# Substitutions in a minibinder against a bacterial DUF4143 protein

The starting design is a 74-residue minibinder that rests its second strand and second helix against a bacterial DUF4143 domain-containing protein. The target sequence may cover only one domain of that protein. However plausible they look, all structures and binding effects here are computed, not measured.

Target sequence: MMTCLAYCQERAKEFSCARQLVITLSDEEHCELDVFMLIDNQLALCIECKSGEYRQDIDRYVSLRKRLGLTGKKLVMCVAGLSDEHARGLTAMYDLTFVSEQGLLPHLRTLF

Starting design: NLARRYARIMRELDRQLERARRRAEASGGKLPPIRVTIPIDDRTETITVEGLPAFLAIIRHIRNVLIRRALENQ

The binder's second strand pairs with a target strand, with backbone hydrogen bonds from Thr46 to target Ser26 and from Thr48 to target Thr24. Binder Glu45 forms a salt bridge with target Arg67, which also lies near the like charge of binder Arg43. The second helix covers a largely hydrophobic surface that includes target Leu21, Ile23, Phe36 and Leu38.

Each variant is made from, and compared with, the best design so far, called the parent sequence. Residues belong to the binder unless marked as the target's.

## Thr48→Leu/Arg60→Tyr

Thr48 pairs through its backbone with target Thr24, while Arg60, on the helix, lies against target Leu38. The variant ranks lower than the parent sequence, and its position on the target is uncertain. Leucine is a weaker strand former than threonine, and tyrosine lacks arginine's charge and flexibility, so either could be responsible.

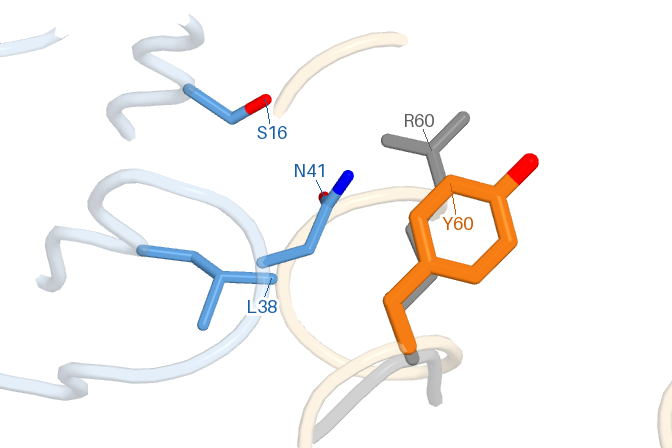
Arg60→Tyr, with the old side chain in gray, the new one in orange, and target Ser16, Leu38 and Asn41 in blue. Each close-up shows one of several predicted models, with close polar atoms joined by dashes; the text follows the consensus of the predictions, so the two can differ.

## Glu45→Gln

Glu45, on the second strand, hydrogen-bonds to target Ser26 and lies against target Arg67, its salt-bridge partner. The substitution is predicted to be damaging, and no reliable placement emerges. Glutamine keeps the size and can still hydrogen-bond, which suggests that the negative charge matters in this parent sequence.

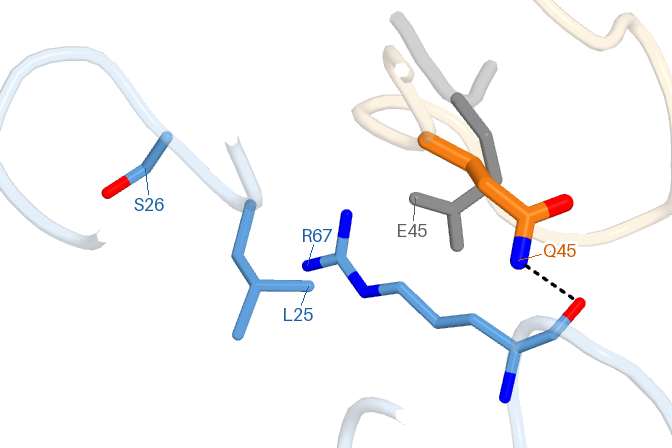
Glu45→Gln beside target Leu25, Ser26 and Arg67.

## Asn64→Glu

From the helix, Asn64 hydrogen-bonds to the backbone and side chain of Asn41, in a target loop. By the model, this variant is less likely to bind. Its contacts are unresolved, but glutamate lacks the amide's hydrogen-bond donor, which the loop may require.

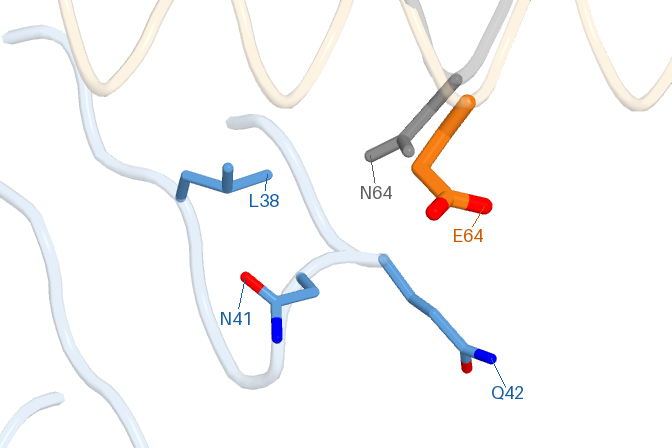
Asn64→Glu with target Leu38, Asn41 and Gln42.

## Val65→Arg/Arg69→Tyr

Both positions lie late in the second helix, where Val65 grazes target Leu68 and Gly69, and Arg69 just reaches the same glycine. The pair ranks lower and has no well-defined bound arrangement. Such light contacts do little to explain the result, though a long, charged side chain may fit poorly in valine's place.

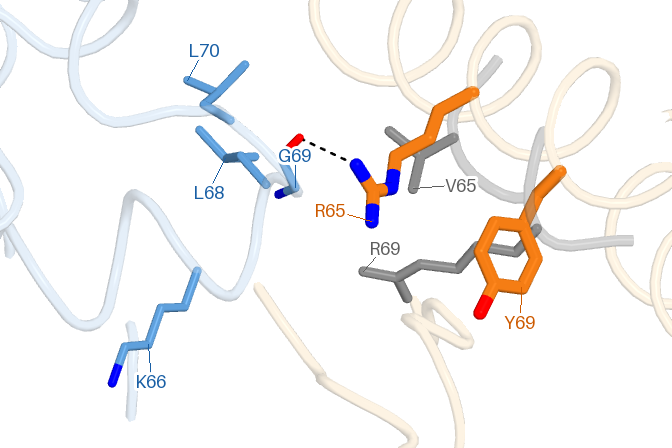
Val65→Arg/Arg69→Tyr near target Lys66, Leu68, Gly69 and Leu70.

## His61→Phe

His61 sits among target Phe36, Ala44 and Leu70 and hydrogen-bonds to the backbone of target Leu68. Phenylalanine here is predicted to be damaging, leaving the binder without a clear position. It offers a flat ring but no nitrogen to make that bond, so the site probably needs polarity as well as packing.

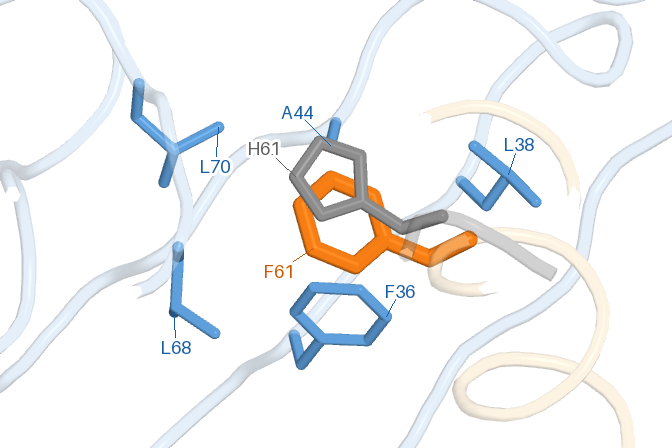
His61→Phe among target Phe36, Leu38, Ala44, Leu68 and Leu70.

## Ile47→Glu/Ala54→Phe

Ile47, on the strand, touches target Leu25, and Ala54, on the helix, touches target Leu21. This variant ranks lower, with no dependable picture of its interface. Glutamate may bring charge into a nonpolar contact, or phenylalanine may overfill a space that suits a methyl group.

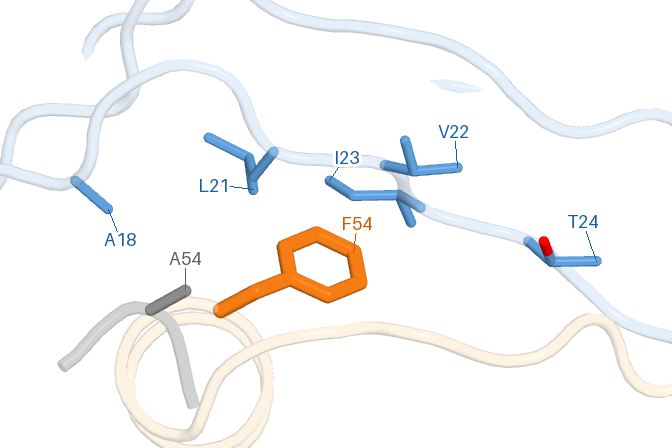
Ala54→Phe laid onto the parent sequence's pose, with target Ala18, Leu21, Val22, Ile23 and Thr24.

## Ala57→Arg/Asn64→Ala

Ala57 rests on target Phe36, and Asn64 bonds to target Asn41. The model finds the variant less likely to bind and cannot place it securely. Arginine could crowd the aromatic surface, while alanine, like glutamate earlier, removes the side-chain donor at position 64.

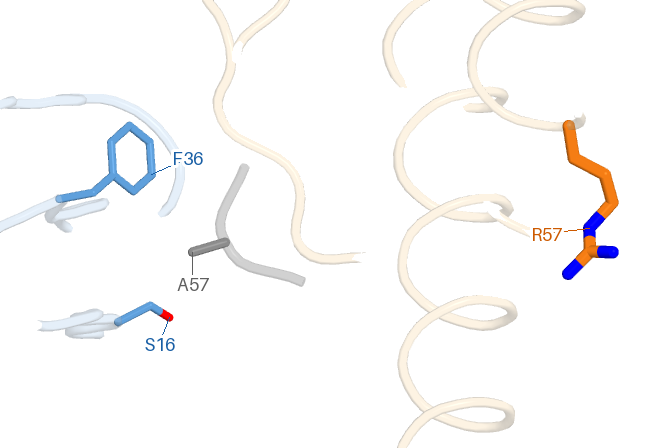
Ala57→Arg superimposed on the parent sequence's pose, near target Ser16 and Phe36.

## Thr48→Asp

Thr48 meets target Thr24 backbone to backbone. With aspartate as the only change, the design ranks lower and its docking is uncertain. The backbone groups remain available, but aspartate is a poor strand former and may loosen the pairing.

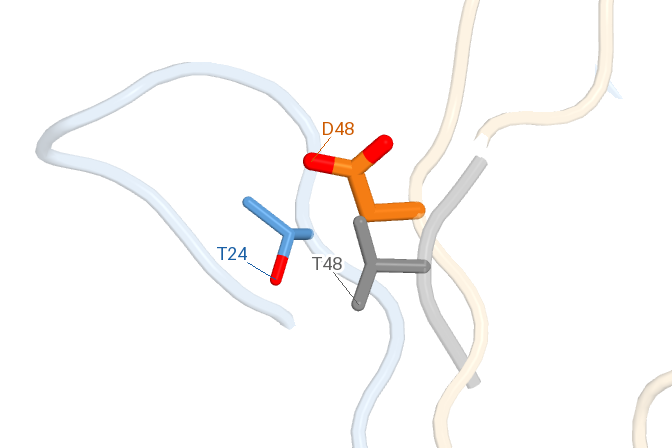
Thr48→Asp next to target Thr24.

## Ile58→Gln/Arg69→Met

Ile58 fits against target Ile23 and Phe36, whereas Arg69 only skims target Gly69. Together the substitutions are predicted to be damaging, and the new contacts cannot be established. A polar amide on the hydrophobic patch seems the likelier cause, although methionine's part is not separated out.

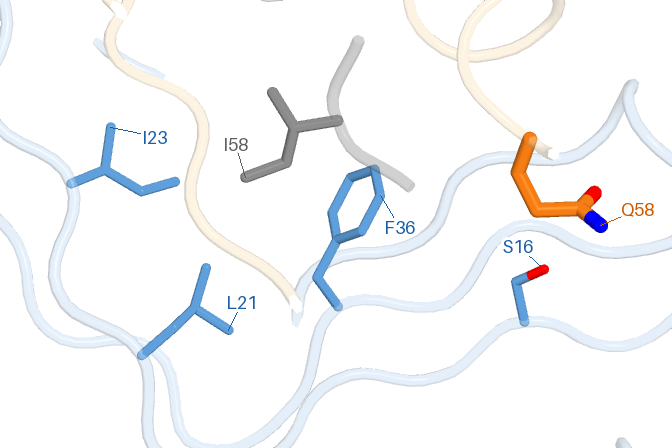
Ile58→Gln overlaid on the parent sequence's pose, with target Ser16, Leu21, Ile23 and Phe36.

## Ile47→Met/Asn64→His

Ile47 supplies the strand's contact with target Leu25, and Asn64 links the helix to target Asn41. The variant ranks lower and yields no trustworthy complex. Methionine is more flexible than isoleucine and histidine bulkier than asparagine, so either might spoil a close fit.

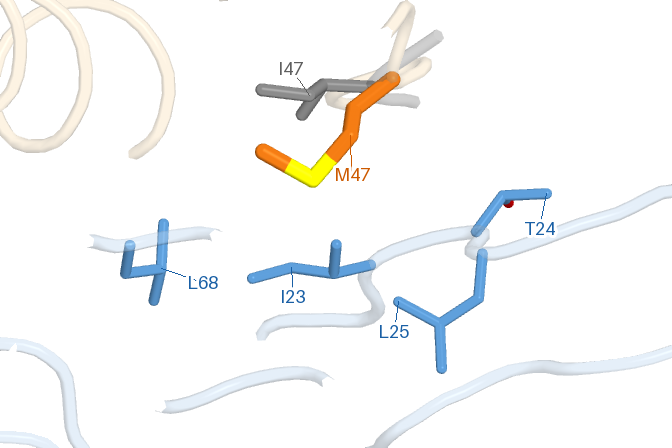
Ile47→Met with target Ile23, Thr24, Leu25 and Leu68.

## Ile58→Leu

Ile58, lying against target Ile23 and Phe36, is exchanged for its isomer. By the model, binding becomes less likely, and the bound geometry is unclear. Because size and hydrophobicity hardly change, the position of the side-chain branch probably matters.

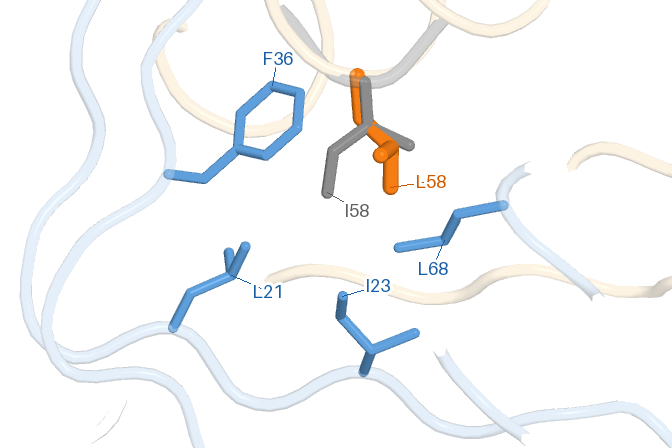
Ile58→Leu among target Leu21, Ile23, Phe36 and Leu68.

## Glu50→Ser/Ala57→Val

Glu50, on the strand, makes only glancing contact with target Val22, and Ala57 touches target Phe36. This variant ranks higher and replaces the starting design as the parent sequence.

Ser50 pairs backbone to backbone with target Val22, makes a further hydrogen bond to that backbone and lies against the residue. Val57 keeps the contact with target Phe36 and reaches target Ser16 and Cys17. Elsewhere, Ile47 and Val49 meet target Ile23, and Arg60 bonds to target Ser16. Longer strand pairing and fuller packing under the helix may both help, and neither substitution can take sole credit.

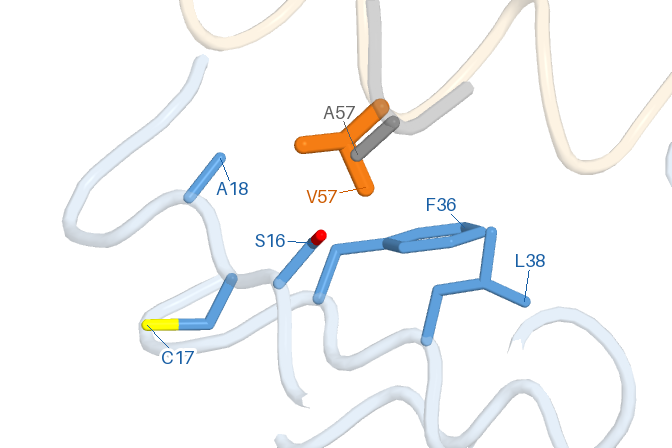
Ala57→Val with target Ser16, Cys17, Ala18, Phe36 and Leu38.

## Glu45→Arg/Ile47→Ser

Glu45 still bonds to target Ser26 and pairs with target Arg67, while Ile47 now touches target Ile23 and Leu25. The variant ranks far lower, with no convincing placement. Charge reversal could repel the target's arginine, and serine gives up most of isoleucine's nonpolar surface. The two effects may add together.

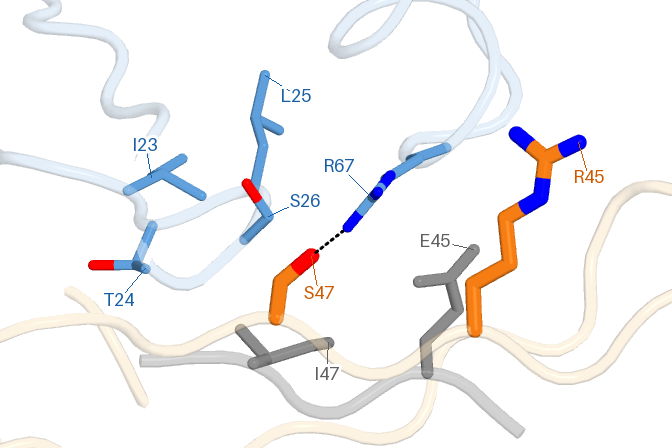
Glu45→Arg/Ile47→Ser near target Ile23, Thr24, Leu25, Ser26 and Arg67.

## Ser50→Asn

Ser50 holds target Val22 through hydrogen bonds and packing. Asparagine is predicted to be tolerated, ranking about level, and the parent sequence keeps serine. Asn50 preserves those interactions, bonds to the backbone of target Gln20 and touches target Leu21. The additions bring no clear gain, perhaps because both small polar residues already support the strand pairing.

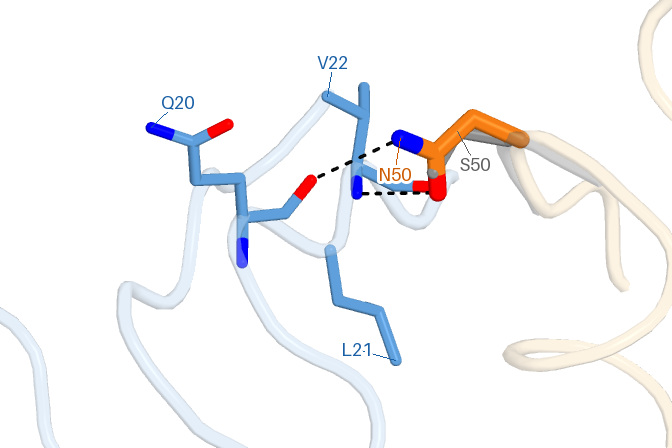
Ser50→Asn beside target Gln20, Leu21 and Val22.

## Arg69→Lys

Arg69 brushes target Gly69 at the rim of the interface. The ranking is essentially unchanged, so arginine stays. Lys69 has no lasting contact with the target, and exchanging one positive residue for another at the periphery probably disturbs little.

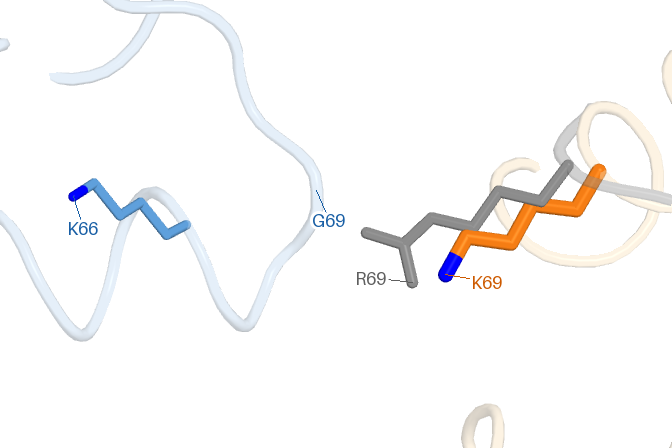
Arg69→Lys with target Lys66 and Gly69.

## Thr48→Trp

Thr48 contributes a backbone hydrogen bond to target Thr24. Tryptophan is predicted to be strongly advantageous and is carried into the parent sequence.

Trp48 keeps the bond and lays its side chain against target Thr24 and Leu25. The neighbouring contacts rearrange: Thr46 gains a backbone hydrogen bond to target Arg67, Ile47 meets that same arginine, and Ile62 reaches target Leu68. In exchange, Glu45 loses its hydrogen bond to target Ser26, Thr46 loses its backbone pairing with that serine, and Ile47 leaves target Leu25. The broad indole ring probably covers the target strand as smaller side chains cannot, though the rearrangement may share in the gain.

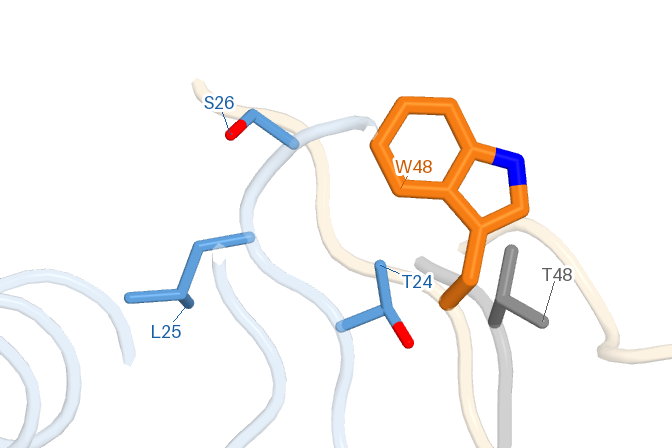
Thr48→Trp alongside target Thr24, Leu25 and Ser26.

## Thr37→Pro

Thr37 lies in the first strand and has no persistent contact with the target. The variant ranks higher and becomes the parent sequence. Pro37 also stays clear of the target. Ile58 gains contact with target Leu21, while Glu45 no longer lies against target Arg67, and Ser50 retains only its backbone pairing with target Val22. These shifts do not readily explain the gain; proline may restrain the binder's backbone in a useful shape.

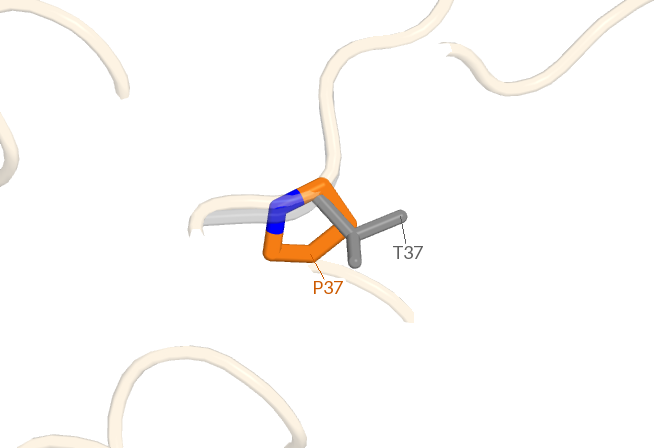
Thr37→Pro, with no target residue near enough to be drawn.

## Glu45→Gly/Arg60→Glu

Glu45 now has only marginal contact with target Arg67, whereas Arg60 bonds to target Ser16 and Asn41 and lies along target Leu38. By the model, the variant is far less likely to bind.

Gly45 makes no sustained contact, and Glu60 scarcely reaches target Leu38 and Asn41. Ile38 loses its contact with target Arg67, Ile58 trades target Leu21 for target Ile23, and Ser50 regains a bond to the backbone of target Val22. Losing arginine's reach and hydrogen-bond donors is a likely cause, but glycine could also weaken the strand.

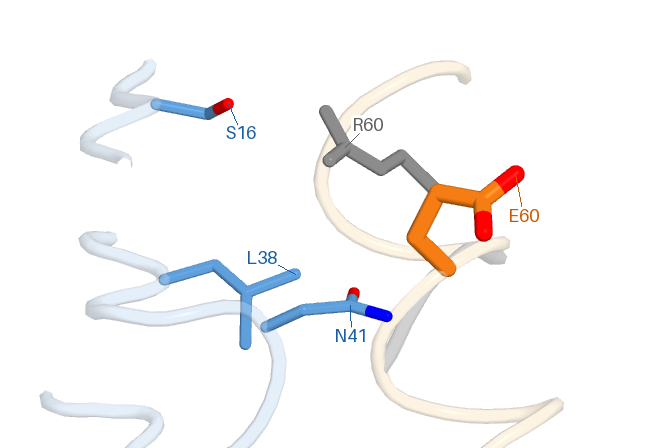
Arg60→Glu with target Ser16, Leu38 and Asn41.

## Ile62→Phe

Ile62, on the second helix, leans against target Leu68. The substitution ranks lower and is not kept. Phe62 still meets that leucine, and Ser50 recovers its fuller contact with target Val22. However, Ile38 and Ile47 both lose target Arg67, and Ile47 also loses target Ile23. The larger ring may push this part of the binder's strands away from the target.

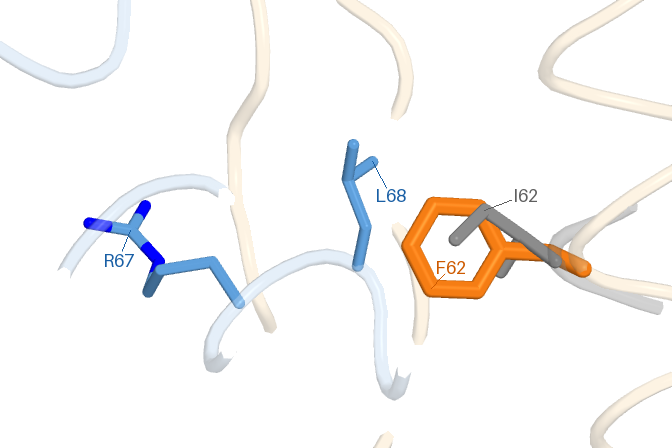
Ile62→Phe next to target Arg67 and Leu68.

## Thr37→Pro/Thr48→Trp/Glu50→Ser/Ala57→Val

The best design overall carries these four substitutions. It ranks far higher than the starting design, and its interface is predicted with confidence.

Final design: NLARRYARIMRELDRQLERARRRAEASGGKLPPIRVPIPIDDRTETIWVSGLPAFLVIIRHIRNVLIRRALENQ

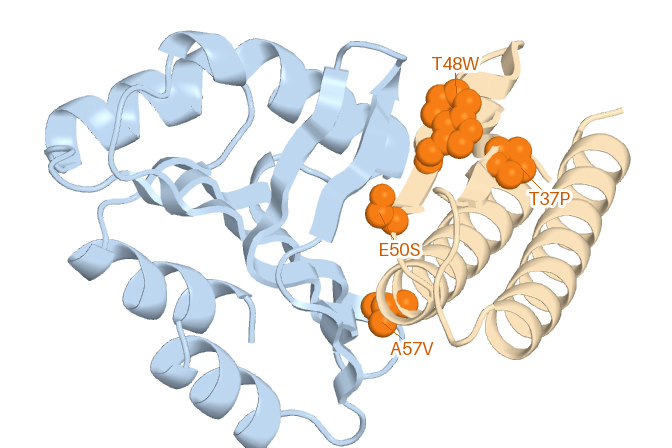
The final complex, with the target in pale blue, the binder in pale orange and the side chains that differ from the start as orange spheres.

## What this target wants from a binder

The predictions favor a strand that pairs with target Val22 and Thr24. Along it, they prefer tryptophan at position 48 to cover target Thr24 and Leu25, and accept serine or asparagine at 50. Ile47 bridges target Ile23 and Arg67, and Ile38 and Thr46 also engage that arginine. Away from the interface, proline is favored at 37.

On the helix, the favored face is nonpolar and closely fitted: Ala54 against target Leu21, Val57 and Ile58 over target Phe36, and Ile62 against target Leu68. Hydrogen-bond donors border it, with Arg60 reaching target Ser16 and Asn41, His61 the backbone of target Leu68, and Asn64 the backbone of target Asn41.

Single substitutions predicted to be damaging are glutamine at 45, aspartate at 48, leucine at 58, phenylalanine at 61 or 62, and glutamate at 64. The evidence at 45 comes from the starting design, whose salt bridge is absent from the final interface. Paired substitutions argue less directly against polar residues at 47 and 58, large ones at 54 and 57, and replacing Arg60. Overall, the predictions favor added packing along the target strand while the helix keeps its close fit and its hydrogen bonds.